# Substitutions in a minibinder against a DUF4259 protein

An arginine stands among the aspartates and glutamates of this binding site on a DUF4259 domain-containing protein from Actinomycetes. Beyond that charged surface lies a loop bearing two leucines. All structures and effects described here were computed, and none was confirmed by experiment.

Target sequence: MMVEDFPAKEESIIREVLLEGLDDWVPVDRVIGMARELAEEDGEEFRGLATSVLELVLRRELMTVGEIGESGFESWLAPADAVVASVVARLDGVDWLPLGGACWLANTSAGDRLATEWLAG

Starting binder, 69 residues: MTTEERRRDRALFRLFYALVQLALELKEQGIITKEQVIEILEEAIEEIAKLSPHEARIVQGYLNYWKGR

The predicted pose of the binder on its target:
């Protein structure tokens, strides 16, 4: 059983991203854009917040990261303890302006379940 | 936010990023200037704001970040 106890800012982003993930695949750009908005409210750096969100959704296996290929969503084969570093490296490579070209996120069954619970309540 | 509002915001976001990609390609080719990219994106954000003030804030954040680079 998953215990969902997220820091407040991360939770607000995770909620919206997982809810979007019920309907479609989600480009990492959404995490970055929401993180930028929230971090700006408090005068904080957005990259740290975005990374924290990615840590939570990927390490807790609420989402997987991958690319859109000919067969649809193609998940990366990166191990869980290296996947966030790989995402961050790609984002660093494009100065955190990926424009749909860095990577995409897809809900897992656990992610769908949590989003559905949040949608109901 | 309703499911329909979330779907609208996602569509607005994706259309904005497609516009950014096109504007930046035109700038790289020397067809338009940086100032013209900004004008194009600001006009798009104004239209987005009429539909979703929430999503307009998110895409404004992108433009502000890009301008400051």

The binder met the target mainly through helices 1 and 3. Helix 1 ran from target E16, E20, D23 and D24 past the arginine, target R30, to target L99. Helix 3 stretched from target R30 and E37 to target D95 and L97. Each design was built on the best design so far and compared with it.

## Y17L

Binder Y17, in helix 1, rested against target D29 and L99. Replacing it with leucine was predicted to be beneficial. L17 kept the contact with target D29 but did not reach L99 in this model, so the gain may reflect an easier fit for a smaller, aliphatic side chain. Y17L was carried forward.

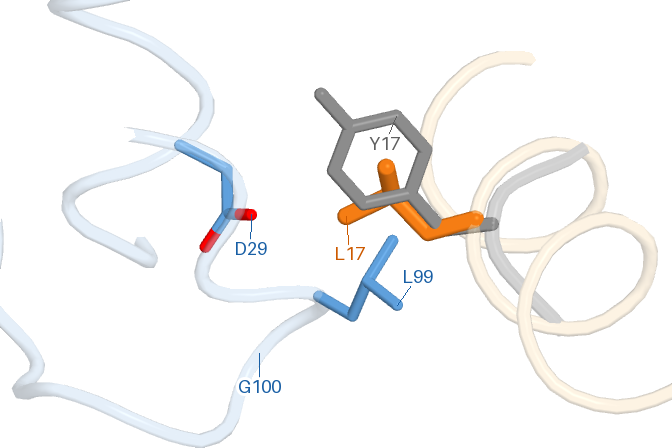
Y17L, with the old side chain in gray, the new one in orange and target D29, L99 and G100 in blue. These views use one predicted model apiece and draw its polar contacts as dashes; the text counts only contacts that most of the models share.

## E55Q

Binder E55, in helix 3, formed a salt bridge with target R30. With glutamine there, predicted binding was far weaker, and the binder could not be placed reliably on the target. Glutamine has nearly the shape of glutamate but no charge, which suggests that the charge pairing mattered.

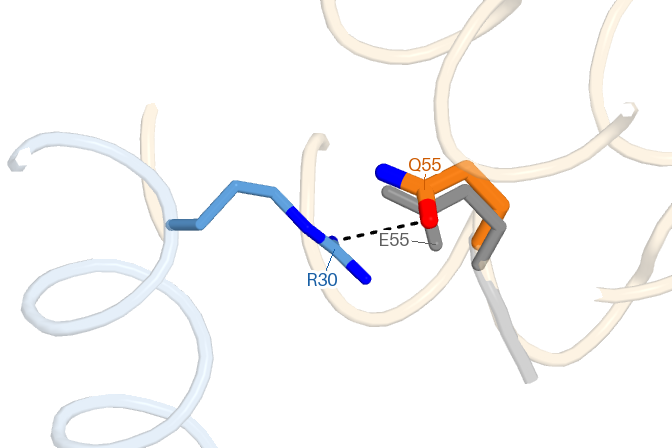
E55Q beside target R30.

## F13Y

The ring of binder F13, in helix 1, lay against target D29 and R30. Tyrosine left predicted binding essentially unchanged. Y13 kept both contacts and added a hydrogen bond to the backbone of target D29, which perhaps only repaid the cost of taking the hydroxyl out of water. F13 was retained.

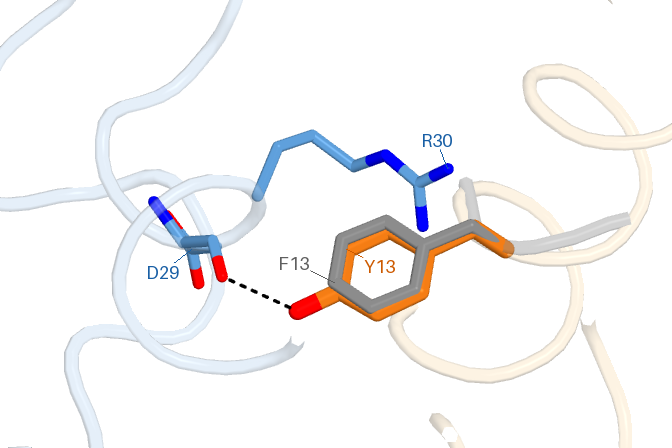
F13Y with target D29 and R30.

## R57K

In helix 3, binder R57 made a salt bridge with target E37. The change to lysine was predicted to be neutral. K57 touched E37 without the bridge, while binder R10 lost its bridge to target D23 and gained contact with target E20. Neither ion pair seemed essential, and the substitution was not kept.

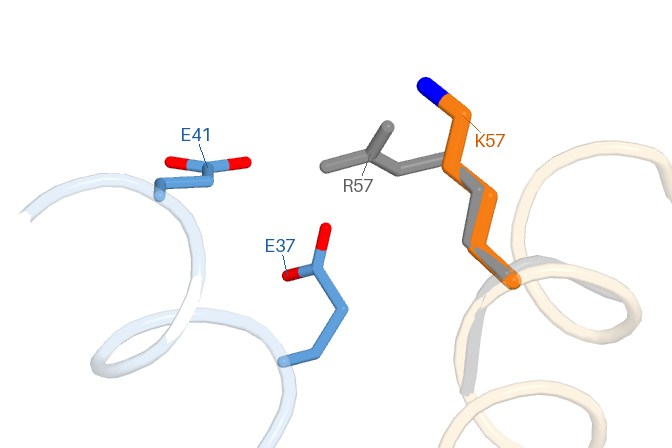
R57K near target E37 and E41.

## R14K

Binder R14, in helix 1, paired with target D24, hydrogen-bonded to the backbone of target W25 and leaned on target W104. Predicted affinity was about the same with lysine. K14 held only the salt bridge, so a positive charge may supply most of what this position contributes. Arginine stayed.

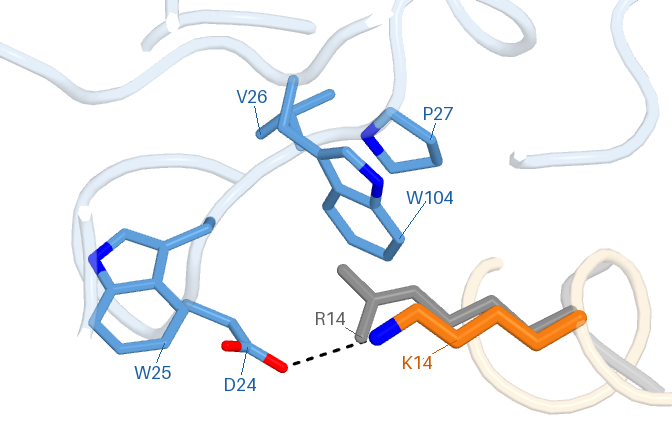
R14K with target D24, W25, V26, P27 and W104.

## R7M and Y65N

Binder R7, in helix 1, formed a salt bridge with target D23. Binder Y65, in helix 3, nestled against target R36, F46 and L97 and hydrogen-bonded to target R47 and D95, including the D95 backbone. Together the substitutions were computed to be unfavorable.

M7 only grazed target D23, and N65 was left touching and hydrogen-bonding to target R36. Binder R10 gained packing and a backbone hydrogen bond with target E20, while binder R69 stopped packing against target D95. The lost tyrosine network was a plausible cause, though this design alone could not separate the two changes.

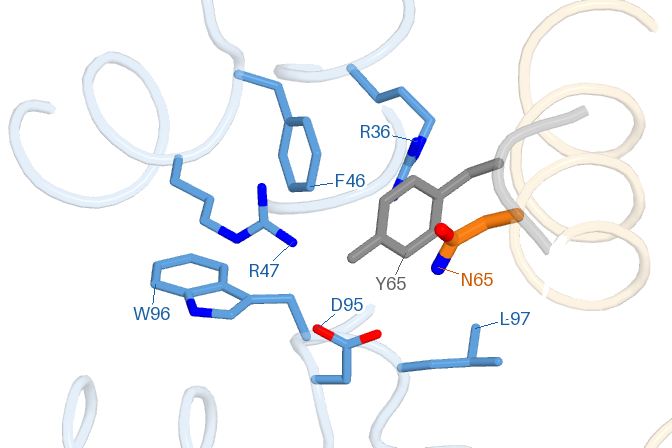
Y65N from the paired design, with target R36, F46, R47, D95 and L97.

## Y65N

Here only binder Y65 was replaced, at its seat among target R36, F46, R47, D95 and L97. Predicted binding was greatly reduced. N65 again reached only target R36, and binder Y62 lost contact with target L99. Asparagine is probably too short to provide both the ring's packing and the hydroxyl's hydrogen bonds. The contacts did not clearly explain why the penalty was smaller alongside R7M.

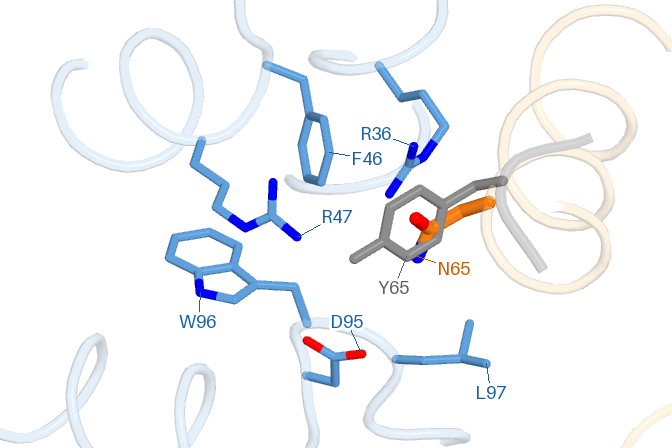
Y65N alone, among target R36, F46, R47, D95 and L97.

## R7P and V20L

Both positions lay in helix 1, where binder R7 paired with target D23 and binder V20 touched target L99. This design was predicted to be strongly deleterious. P7 made no lasting target contact, L20 still met target L99, and binder Y62 lost its contact with that leucine. Proline lacks a backbone amide hydrogen and may have disturbed the helix, but neither substitution was tested alone.

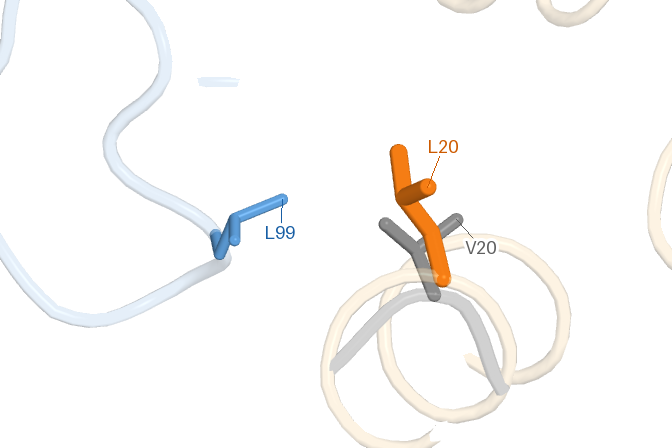
V20L next to target L99.

## R7K

Lysine replaced binder R7, the salt-bridge partner of target D23. Predicted binding was effectively unchanged. K7 hardly reached D23, while binder R10 gained contact with target E20 and a hydrogen bond to its backbone. The bridge from position 7 thus appeared dispensable, or at least readily compensated. R7 remained in place.

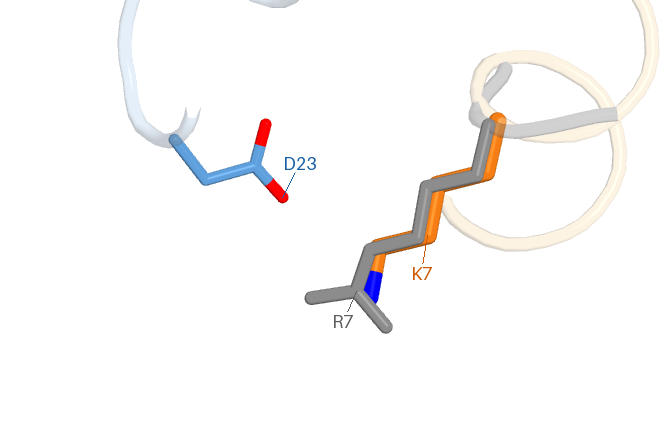
R7K beside target D23.

## R10A

Binder R10, one helical turn from R7, also formed a salt bridge with target D23. Cutting it back to alanine gave higher predicted affinity. A10 sat against target E20, and binder R7 now packed against D23. Binder R14 gained a bridge to target E20, although it also approached the positive target R30. Removing one of several crowded arginines may have let the others pair more effectively. R10A joined Y17L in the best design so far.

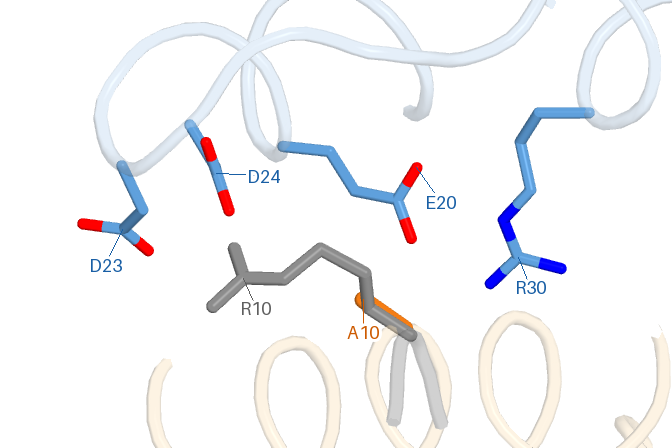
R10A with target E20, D23, D24 and R30.

## F13T and H54Y

Binder F13 covered target D29 and R30, while binder H54, in helix 3, just brushed target E37. The pair of substitutions was computed to be highly unfavorable. T13 touched and hydrogen-bonded to target R30 but lost D29, and Y54 only skimmed target M34 and E37. Binder R57 and I58 gained packing on target E37 and M34, respectively. Trading a ring for a small, β-branched residue at position 13 could explain the result, although that change was not isolated.

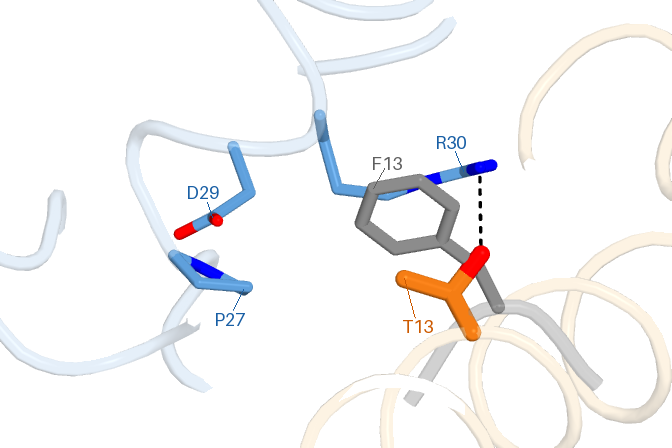
F13T with target P27, D29 and R30.

## E55D

This substitution shortened binder E55, the partner of target R30, by one methylene. Predicted affinity was much lower. D55 still formed the salt bridge, and binder R14 no longer sat close to target R30, so the contacts did not account for the loss. Glutamate's extra reach may allow a better pairing geometry.

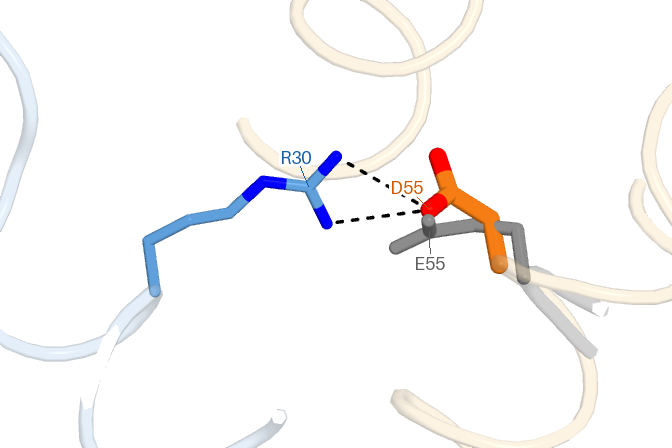
E55D facing target R30.

## R7E

In the best design so far, binder R7 both packed against target D23 and paired with its charge. Glutamate at this position made predicted binding weaker. E7 put a negative charge beside D23, and binder R14 lost its bridge to target E20 along with its proximity to target R30. Since lysine had been tolerated without a bridge, repulsion seemed a likelier cause than the missing ion pair at position 7.

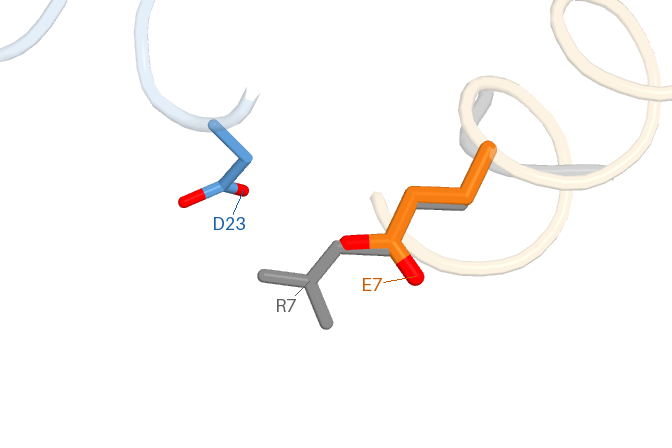
R7E near target D23.

## E55W

Tryptophan took the place of binder E55, which bridged to target R30. The substitution was predicted to be severely deleterious, and the model found no dependable arrangement of the complex. A bulky neutral ring presumably could not stand in for a well-positioned carboxylate.

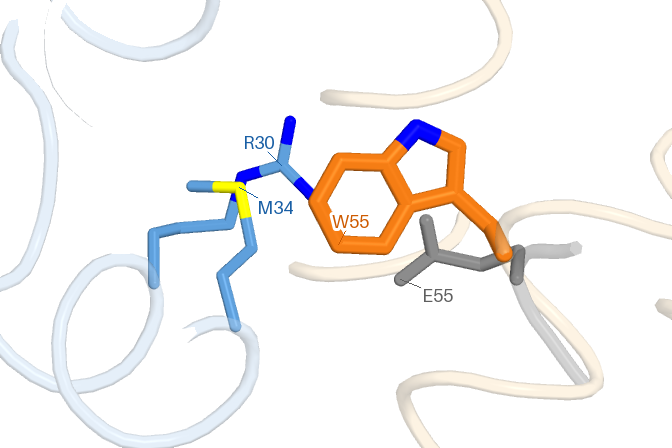
E55W with target R30 and M34.

## V20M and Y62Q

Binder V20 touched target L99. Binder Y62, in helix 3, by now lay against target D29, G33 and L97 and hydrogen-bonded to the D29 backbone. With both replaced, predicted binding was improved.

M20 spanned target L97 and L99, while Q62 kept only L97. Binder L17 gained contact with target P27, binder Y65 gained a hydrogen bond to target D95, and binder R69 lost contact with target L97. Flexible methionine may have covered the leucines better, and removing the tyrosine may have let its neighbors settle. Their shares could not be separated, and both substitutions were carried forward.

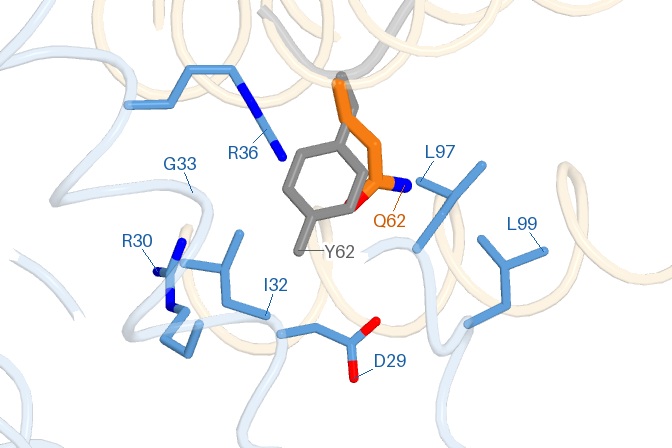
Y62Q amid target D29, R30, G33, R36, L97 and L99.

## D9W and G61E

Binder D9, in helix 1, had only marginal contact with target R30, as did binder G61, in helix 3, with target R36. Predicted binding was much weaker after the double substitution. The binder adopted a different pose, in which neither W9 nor E61 held a consistent target contact. Added bulk at either position may have been incompatible with the earlier arrangement.

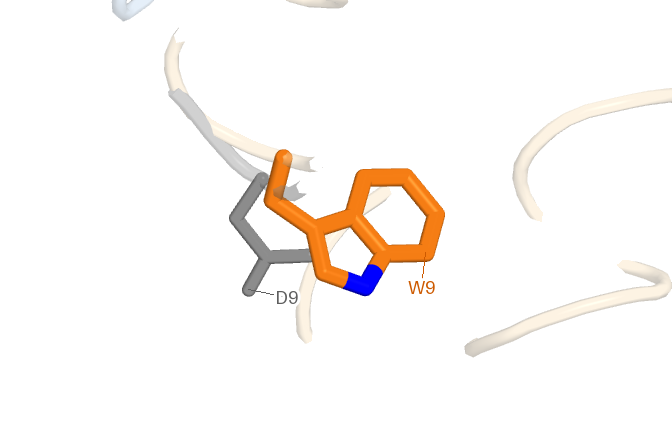
D9W, with the old binder laid onto the new pose and no target residue near enough to draw.

## A10R and E55W

Binder A10 rested on target E20, and binder E55 paired with target R30. Changing both was computed to be very unfavorable. R10 bridged to target D23 and D24 and touched E20 and D24, while W55 lay on target R30 and M34. Binder R14 gained contact with target W104, but its bridge to target E20 disappeared, as did that between binder R6 and target E16.

Each incoming residue had already fared worse in a single-substitution comparison, so both probably contributed despite their new contacts.

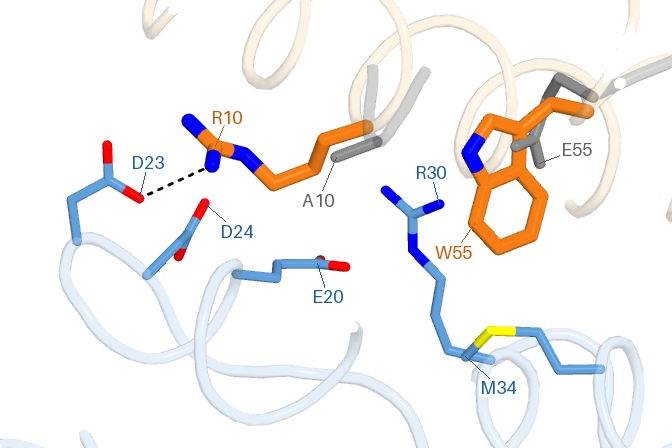
A10R and E55W with target E20, D23, D24, R30 and M34.

## L17F

Binder L17 now fitted against target P27, D29 and L99. Phenylalanine lowered the predicted affinity. F17 kept target P27 and L99 and reached G100 and W104, but lost D29. Leucine had now outperformed both tyrosine and phenylalanine, suggesting that this spot accommodates a compact aliphatic group better than a rigid ring.

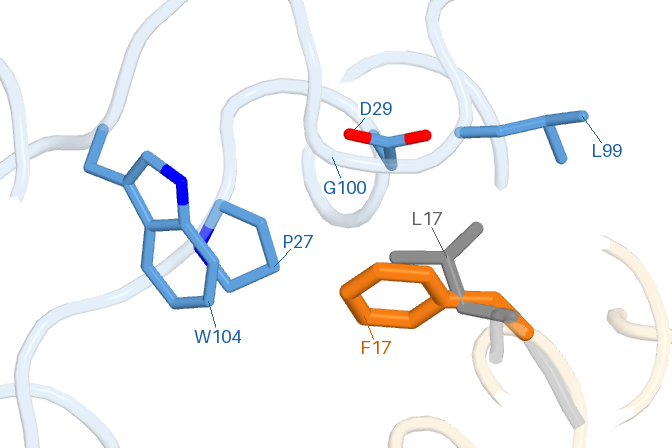
L17F among target P27, D29, L99, G100 and W104.

## Q21L and H54Y

Binder Q21, in helix 1, contacted target L99, and binder H54 lay at the fringe of target E37. The combination was predicted to be neutral. L21 kept the same partner, Y54 made only glancing contact with target M34 and E37, and binder I58 gained target M34. Neither substitution was kept. Unless their effects cancelled, both positions were tolerant, which points to F13T as the likelier problem in the earlier H54Y design.

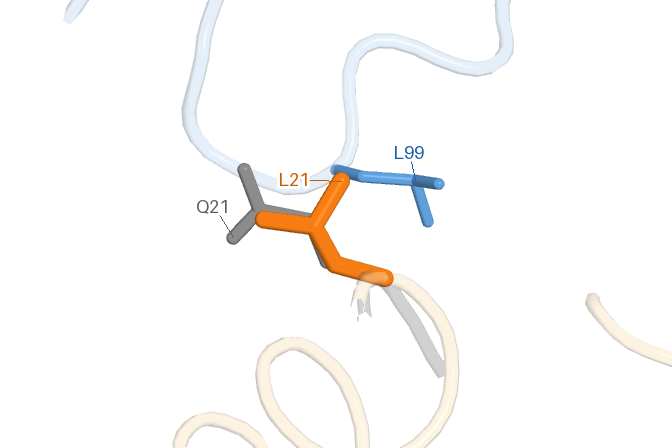
Q21L beside target L99.

## The resulting design

The best design overall came from the V20M and Y62Q step and carried R10A, Y17L, V20M and Y62Q. Its predicted binding was far stronger than that of the starting binder, and its interface was modelled with confidence.

Final sequence: MTTEERRRDAALFRLFLALMQLALELKEQGIITKEQVIEILEEAIEEIAKLSPHEARIVQGQLNYWKGR

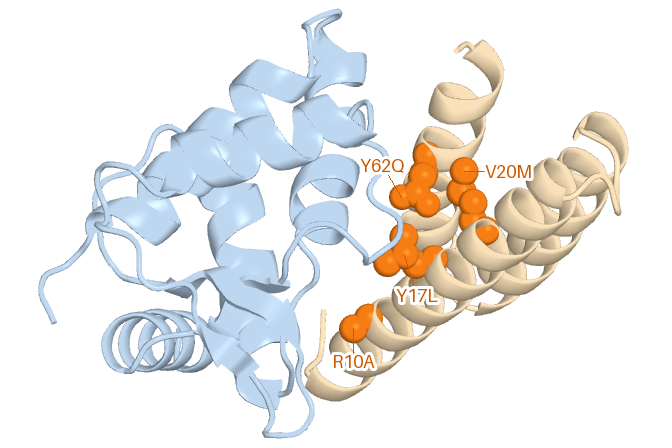
The whole final complex, with the target in pale blue, the binder in pale orange and the side chains that differ from the start as orange spheres.

## What the predictions favor against this target

The clearest preferences lay on binder helix 3. Position 55 favored glutamate opposite target R30, apparently for both charge and reach, since glutamine, aspartate and tryptophan all sharply reduced predicted binding. Position 65 favored tyrosine, which packed among target R36, F46 and L97 and hydrogen-bonded to target R47 and D95.

On helix 1, the predictions favored an aromatic ring at position 13 over target D29 and R30, and leucine at 17 between target P27, D29 and L99. Methionine at 20 was favored together with glutamine at 62 on helix 3, against the target's leucine loop. Arginine or lysine at binder positions 7 and 14 suited the acidic patch, yet alanine did better than arginine at 10, so more positive charge was not always helpful. Binder positions 21, 54 and 57 appeared more permissive.

The predictions argued against an acid at binder position 7, an aromatic ring at 17 and a short polar residue at 65. Proline at 7, threonine at 13 and added bulk at 9 or 61 also looked risky, though that evidence came only from paired substitutions.